Biochemist: The target is small ribosomal subunit protein bS6 from Tremblaya princeps: MTYYDIAYIVDPRSQDPASLESDITRHVTACGGVVHGLENWGVTVLAYPVNGATRAVRCQAGIECHSRALSSIRRTLAHSALRHLVMKRRRNITDALLLALRAGAEGNSPRRRK

The starting antibody Fv, numbered sequentially along each chain, is: VH: EVQLQESGPSLVKPSQTLSLTCSVTGDSVTKRRRSWIRKFPGNKLEYMGYIYTRGDTYYHPSLKSRISITRDTSKNQYYLQLNSVTTEDTATYYCASRELDVWGAGTTVTVSS VL: DIVLTQSPATLSVTPGDSVSLSCRASQSIDRYLHWYQQKSHESPRLLIKYANKLESGIPSRFSGSGSGTDFTLSINSVETEDFGMYFCQQEYDNPYTFGGGTKLEIK

A model of the two together, with the target as the first chain:
Amino acid sequence: MTYYDIAYIVDPRSQDPASLESDITRHVTACGGVVHGLENWGVTVLAYPVNGATRAVRCQAGIECHSRALSSIRRTLAHSALRHLVMKRRRNITDALLLALRAGAEGNSPRRRK
Amino acid sequence: EVQLQESGPSLVKPSQTLSLTCSVTGDSVTKRRRSWIRKFPGNKLEYMGYIYTRGDTYYHPSLKSRISITRDTSKNQYYLQLNSVTTEDTATYYCASRELDVWGAGTTVTVSS
Amino acid sequence: DIVLTQSPATLSVTPGDSVSLSCRASQSIDRYLHWYQQKSHESPRLLIKYANKLESGIPSRFSGSGSGTDFTLSINSVETEDFGMYFCQQEYDNPYTFGGGTKLEIK
């Protein structure tokens, strides 16, 4: 099994972030994986509109799973999230991603680091 | 089932520090953004602030100089400290996780000489 | 801060009546508005999120509408269990703020 960090943004006017967290958890645990963390950073102002949205909920999942579960999660997020990014868990890559997401997660900030 | 429960003093003297604890069961305290909200006499509600999953905080600007929100993952609790209280801090204090719509029962704190 | 003004302050009705509660924002908040119910000695309960999305477990007699600055919570055929306080809350910008509330009471 491989570790992944998944960053994704959700338009809360059309999709429920809690439902997506449940879907991710279901896919991971059904295949014997582990959910290490689920994070909801709240509504954040986007640096530019995405599919007409100026705000989105920033979410992150830390998971340990095999490729079949990851493929199911990718399909779910491609259908339901505005954007998503999957990263193999490496110390340096994870730290950079967390720093980028942290800069955008303090609520009414008009600017993200990316 | 996720549950939140406030605990702490019901009476605090002016100029002292109000300290409240929220005990979390059925969920890890670090897995959700955790909030403190208060309701004043007269039914006015105020979002005081919150602590994010990574430990960052946001505080209401009017409280920023005297509020602190912290947590202890080994006890699965998070905390409110409000320094230099006055009678205007008399309120019912709630801990909450808004993503799950889970609120504690609330604890009424009176600030009085 | 974004100010939410709720009206009326009090609404007296008989069970079976249909009612509408108003929330007006001091600036556009898109649909980033939530509605809560709070009964005496209870914690708030989320009814409607993002202006018009009914929360799971909430009776379908509750509905929400509006976008921008003007929002409405509607209760179709009020039941005795519906009496209490109703608050709107915005999640558009920090600090998040609540309206002053509308008390729904039995006539």

None of these binders has been made or tested; the structures and binding effects are all predictions.

How does heavy E99→Q alter the way the binder recognises the target?

Structural biologist: Predicted recognition worsens sharply. In the parent, our best design so far, heavy E99 in CDR-H3 rests against target N40. Glutamine is similar in size but uncharged, and the candidate finds no reliable pose. The charge may matter, though that contact doesn't show why.

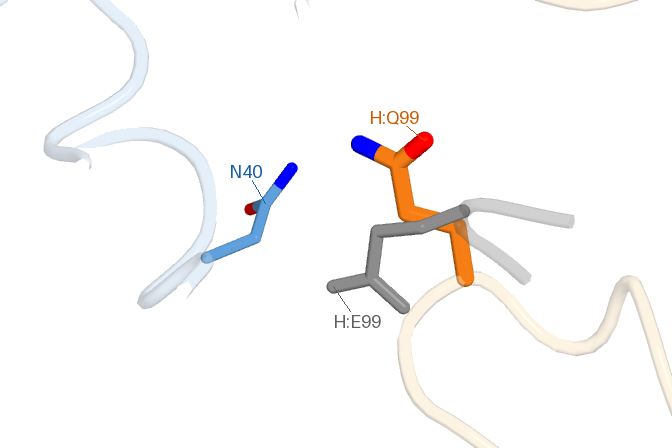
Heavy E99→Q beside target N40, with the old side chain gray, the new one orange and target residues blue. The close-ups each come from a single predicted structure, whose polar contacts are dashed; some don't hold up in repeat predictions, and the text doesn't count them.

Biochemist: Does light Y96→K give better affinity than the parent has?

Structural biologist: No, predicted affinity is about equal. This CDR-L3 tyrosine only grazes target V43 and N108. Lysine makes no consistent contact, and the pose shifts. There seems to be little to lose here, and the parent stays.

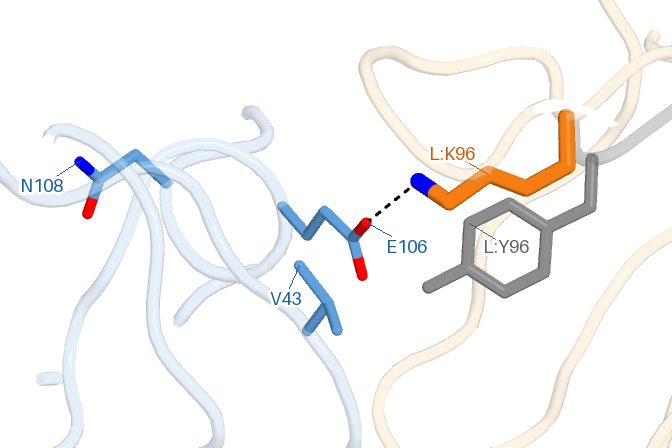
Light Y96→K with target V43, E106 and N108.

Biochemist: How does a candidate with light K49→Q and light E91→L stack up on binding?

Structural biologist: Far behind the parent, in the predictions. Light K49, a framework residue, forms a salt bridge with target D16, while light E91 in CDR-L3 lies against target V43. With both charges gone, no dependable pose emerges. Leucine might seem a natural partner for valine, but we can't separate the two edits' effects.

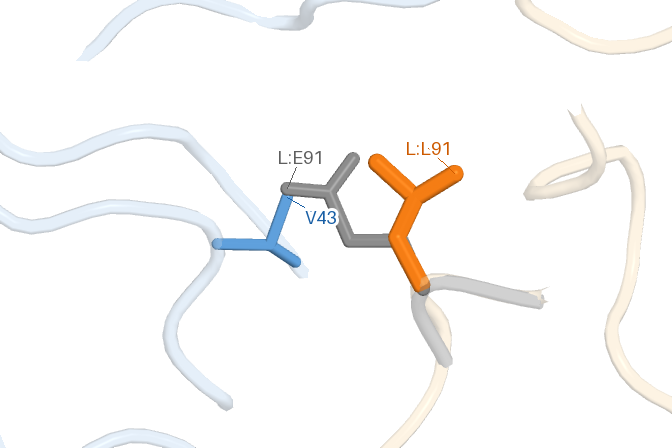
Light E91→L near target V43, with the candidate laid onto the parent's pose.

Biochemist: What do heavy Y52→Q and light D93→T together do to the strength of the complex?

Structural biologist: They are predicted to strengthen it. In CDR-H2, heavy Y52 packs against target W41, whereas glutamine hydrogen-bonds to that residue's backbone. In CDR-L3, light D93 has a salt bridge with target R55, which threonine merely brushes.

The pose shifts, and the heavy chain gains hydrogen bonds: K31 to target N40, backbone to backbone, R32 to the backbone of target L38, and T53 to target W41. Heavy T53 loses hold of target E39, and light Y92 loses one hydrogen bond to target R55. A better fit along the target's strand may outweigh those losses, though neither edit can be credited alone. This candidate becomes the parent.

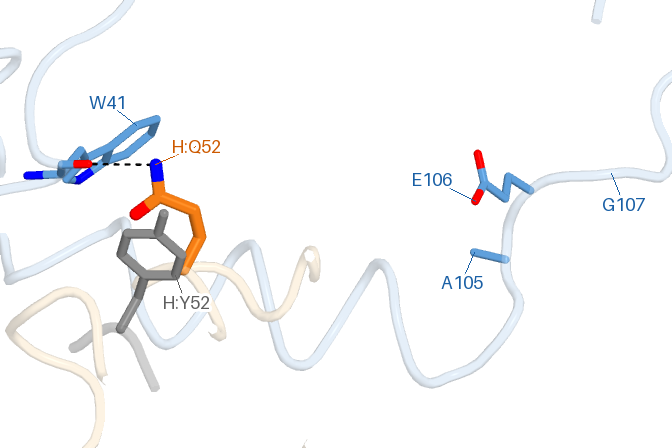
Heavy Y52→Q with target W41, A105, E106 and G107.

Biochemist: Where does light Y92→G stand relative to this parent?

Structural biologist: Its predicted binding is far behind. Light Y92 in CDR-L3 lies against target R55 and hydrogen-bonds to it through the backbone. The glycine candidate has no convincing pose. Removing the ring takes away a packing surface and may also loosen the loop.

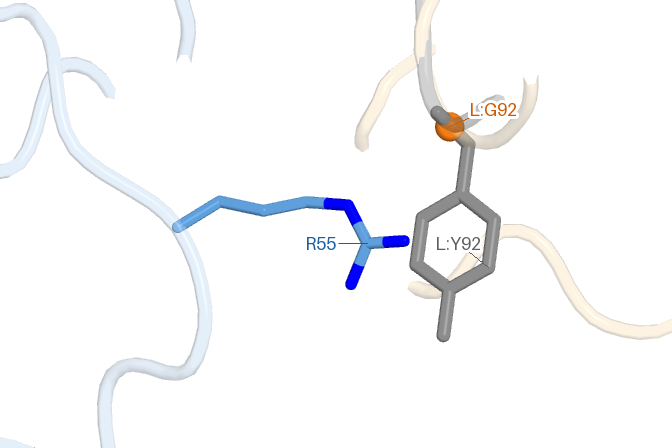
Light Y92→G near target R55, with the candidate laid onto the parent's pose.

Biochemist: How does light Y50→K change recognition?

Structural biologist: It becomes much worse in the model. The CDR-L2 tyrosine packs against target P12 and V43. The lysine candidate takes a different pose, in which the new side chain only skims target D16 and A18. A flexible, charged chain is probably a poor substitute for a ring against those nonpolar residues.

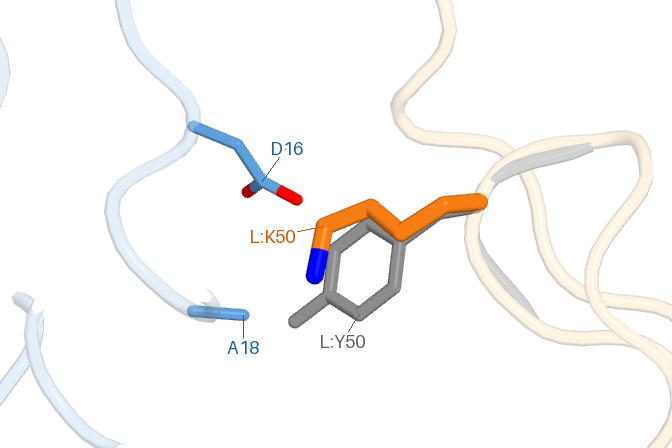
Light Y50→K with target D16 and A18, the parent laid onto the candidate's pose.

Biochemist: Does light R31→K improve affinity?

Structural biologist: No, it is expected to be about the same. Light R31 in CDR-L1 leans on target R13, putting two positive charges close together. Lysine keeps the packing in a shifted pose, without that close approach of charges. Either long, basic side chain seems to serve, and the parent keeps arginine.

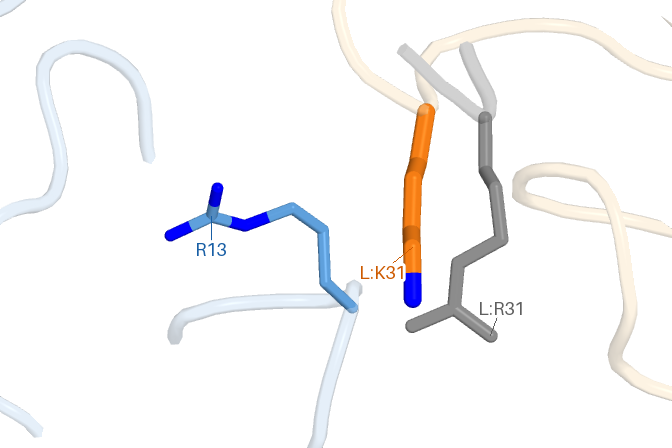
Light R31→K beside target R13.

Biochemist: How does heavy R33→H compare on binding?

Structural biologist: It is predicted to fall behind the parent. This CDR-H1 arginine lightly touches target N40, W41, G42 and V43, and histidine reaches only the first three. Other contacts disappear too: heavy R54's hydrogen bond to target Q60, heavy E99's packing on target G42, and light Y50's on target V43. Arginine may be helping its neighbours sit properly.

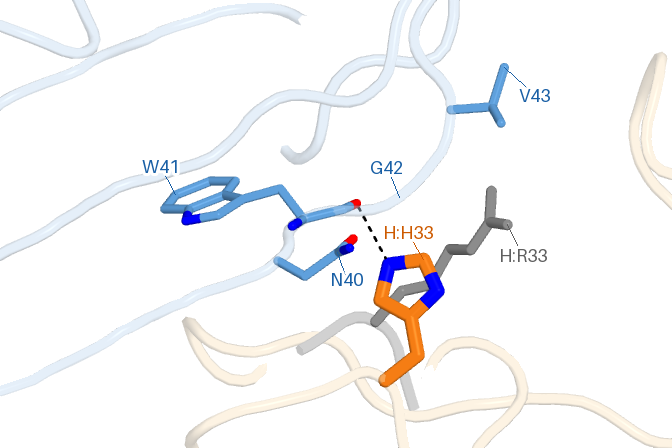
Heavy R33→H with target N40, W41, G42 and V43.

Biochemist: What does light Y92→F do to the strength of the complex?

Structural biologist: Nothing notable is predicted. Phenylalanine preserves both the packing against target R55 and the backbone hydrogen bond. The hydroxyl therefore looks dispensable as long as the ring remains. The parent is unchanged.

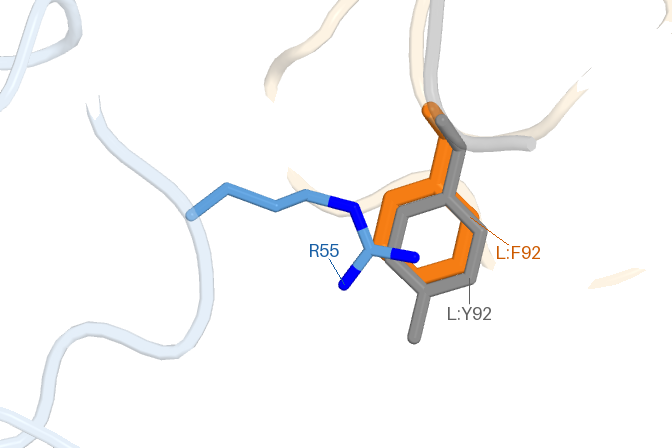
Light Y92→F beside target R55.

Biochemist: Where does heavy K31→R stand against the parent?

Structural biologist: Ahead on predicted binding. In CDR-H1, the lysine packs against target E39 and forms a salt bridge with it. Arginine pairs instead with target E21, on a helix, and lies against target L38, keeping the backbone hydrogen bond to target N40. Its longer reach and flat charged group plausibly suit that spot.

Meanwhile, heavy Q52 gains packing on target W41 and light K53 bonds to the backbone of target P12, while heavy R32 loses its bond to target L38. This is the new parent.

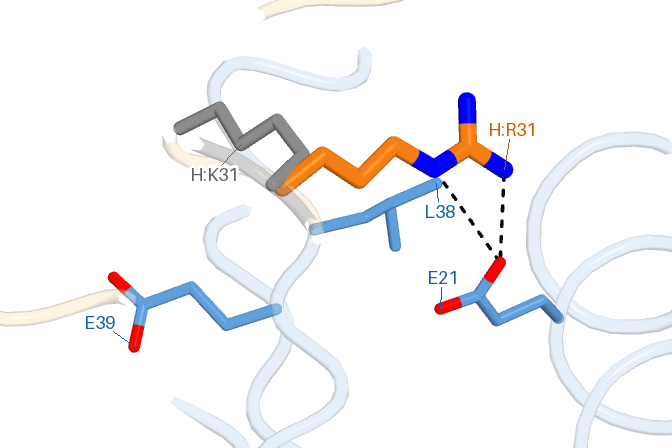
Heavy K31→R with target E21, L38 and E39.

Biochemist: How does heavy R32→Y affect recognition?

Structural biologist: Predicted recognition improves. Heavy R32, next along CDR-H1, forms a salt bridge with target E21 and packs against target N40. Tyrosine keeps only the packing. The contacts alone don't explain the gain, but heavy R31 already pairs with E21, so a second positive charge may be unnecessary. The edit is carried forward.

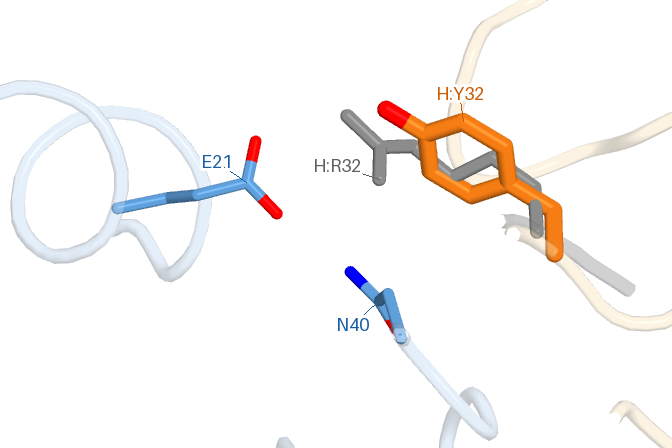
Heavy R32→Y with target E21 and N40.

Biochemist: Does light Y32→N give better affinity?

Structural biologist: No, far poorer affinity is predicted. This CDR-L1 tyrosine packs against target R13, V43 and R55, linking a loop to the strands. With asparagine, the candidate has no trustworthy pose. A short amide probably cannot span those residues.

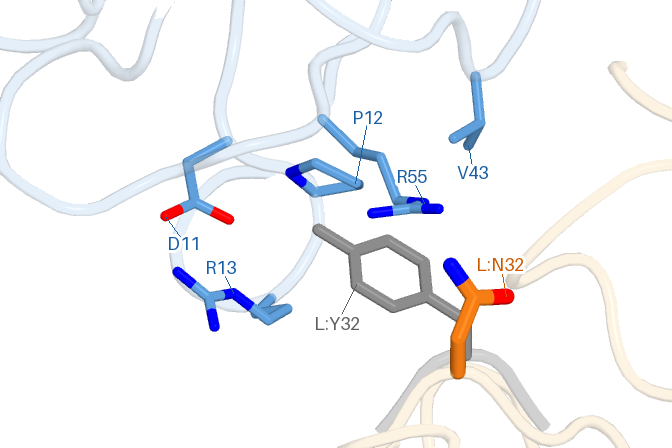
Light Y32→N near target D11, P12, R13, V43 and R55, with the candidate laid onto the parent's pose.

Biochemist: And how does light Y32→S stack up?

Structural biologist: Far behind the parent in predicted binding, again without a reliable pose. Serine offers a hydroxyl but none of the ring's reach toward target R13, V43 and R55. Taken with asparagine, that suggests the position needs a broad packing surface.

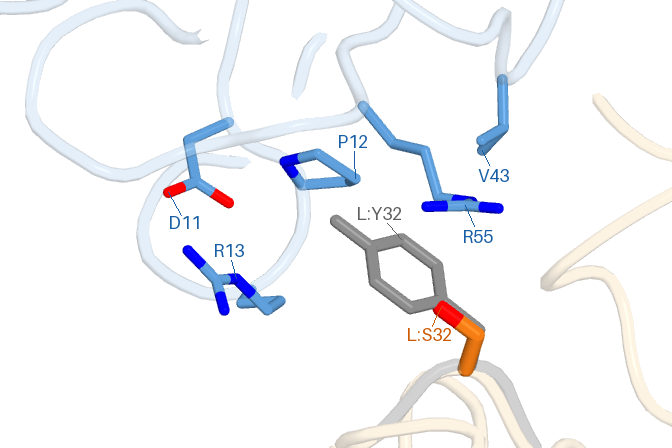
Light Y32→S near target D11, P12, R13, V43 and R55, with the candidate laid onto the parent's pose.

Biochemist: What does heavy R54→S do to the strength of the complex?

Structural biologist: Little changes in the prediction. This CDR-H2 arginine packs against target E39 and W41, forms a salt bridge with E39 and hydrogen-bonds to target Q60. It also sits near the positive charges of target R102 and R111. Serine retains just the W41 packing, so the lost attractions may be offset by relief from repulsion. The parent keeps arginine.

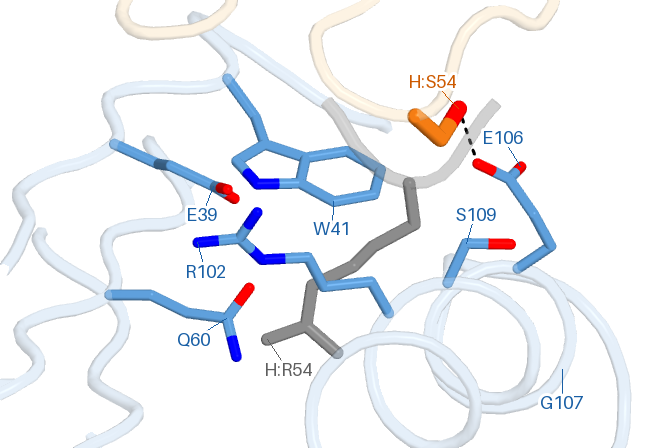
Heavy R54→S with target E39, W41, Q60, R102, E106, G107 and S109.

Biochemist: Where does light Y92→Q stand?

Structural biologist: Far behind the parent on computed binding. The tyrosine's packing and backbone bond to target R55 give way to an uncertain pose. Since phenylalanine is tolerated while glycine and glutamine are not, I infer that a flat aromatic face is what suits this arginine.

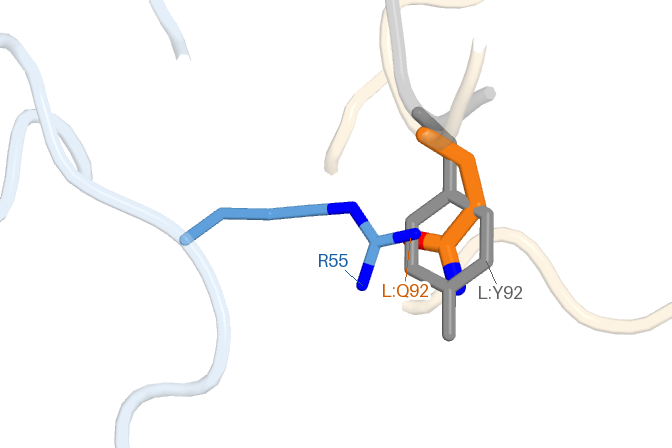
Light Y92→Q near target R55, with the candidate laid onto the parent's pose.

Biochemist: How do heavy R31→L and light Y92→D together alter recognition?

Structural biologist: It is predicted to worsen greatly, with no settled pose. Leucine cannot make heavy R31's salt bridge to target E21, and aspartate removes the ring against target R55. Aspartate could in principle pair with that arginine, but nothing here shows it doing so. Either edit, or both, could be responsible.

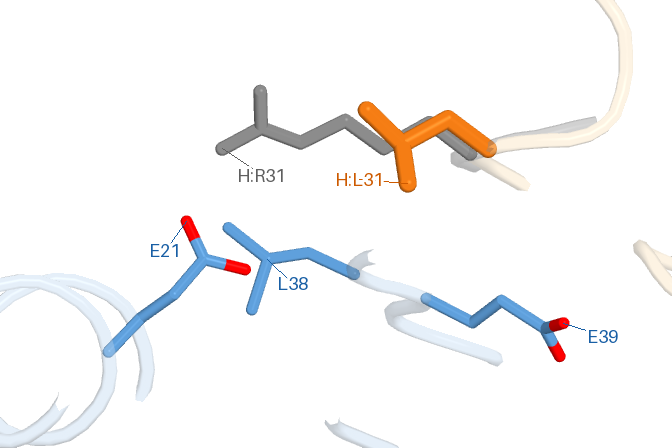
Heavy R31→L near target E21, L38 and E39, with the candidate laid onto the parent's pose.

Biochemist: Does heavy R33→Y give better affinity than the parent has?

Structural biologist: No, predicted affinity is much poorer. In this parent, heavy R33 packs against target G42 and hydrogen-bonds to the backbone of target V43. Tyrosine bonds to the backbone of target W41 instead and packs against W41 and G42.

Heavy Y32 gains a hydrogen bond to target E21, but packing is lost between heavy Q52 and target W41, heavy E99 and target G42, and light Y50 and target V43. Histidine also costs those last two contacts, so a ring here seems to unsettle the surrounding interface.

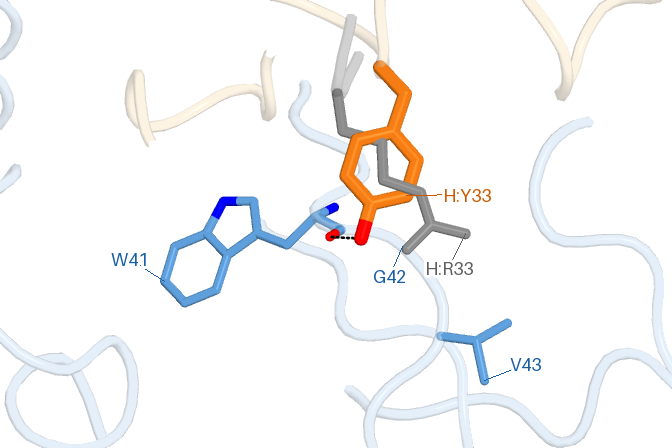
Heavy R33→Y with target W41, G42 and V43.

Biochemist: Which design comes out best overall?

Structural biologist: The one carrying heavy K31→R, heavy R32→Y, heavy Y52→Q and light D93→T. It is predicted to bind far better than the starting design, and its modelled interface is confident.

Its sequence is: VH: EVQLQESGPSLVKPSQTLSLTCSVTGDSVTRYRRSWIRKFPGNKLEYMGYIQTRGDTYYHPSLKSRISITRDTSKNQYYLQLNSVTTEDTATYYCASRELDVWGAGTTVTVSS VL: DIVLTQSPATLSVTPGDSVSLSCRASQSIDRYLHWYQQKSHESPRLLIKYANKLESGIPSRFSGSGSGTDFTLSINSVETEDFGMYFCQQEYTNPYTFGGGTKLEIK

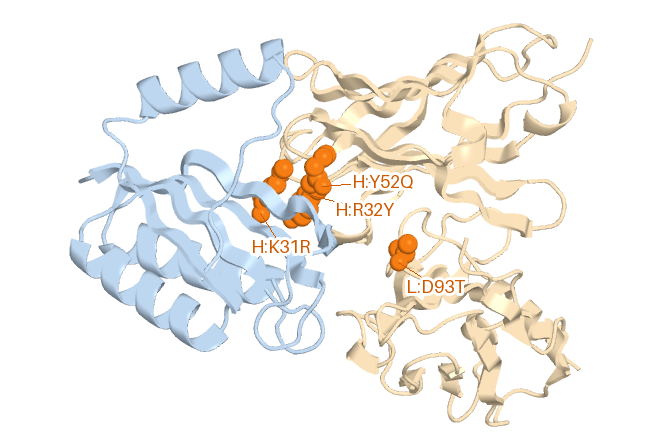
The whole final complex, with the target pale blue, the binder pale orange and side chains that differ from the start as orange spheres.

Biochemist: What does this target want from a binder?

Structural biologist: The predictions favor a heavy chain fitted along target L38 to V43, with hydrogen bonds to its backbone. That means arginine at heavy 31, also reaching target E21; tyrosine at heavy 32 against target N40; arginine at heavy 33; and glutamate at heavy 99. Glutamine at heavy 52 fits against target W41, though its benefit is seen only alongside light T93.

On the light chain, they favor aromatic rings: Y32 against target R13, V43 and R55, Y50 against target P12 and V43, and tyrosine or phenylalanine at 92 against target R55. Light 31, light 96 and heavy 54 each tolerate the substitute tried.

Avoid replacing those light-chain rings with small or polar side chains, putting a ring at heavy 33, neutralising heavy E99, or changing light K49 and E91 together. Some salt bridges can go without a predicted penalty, while the aromatic packing appears much harder to replace.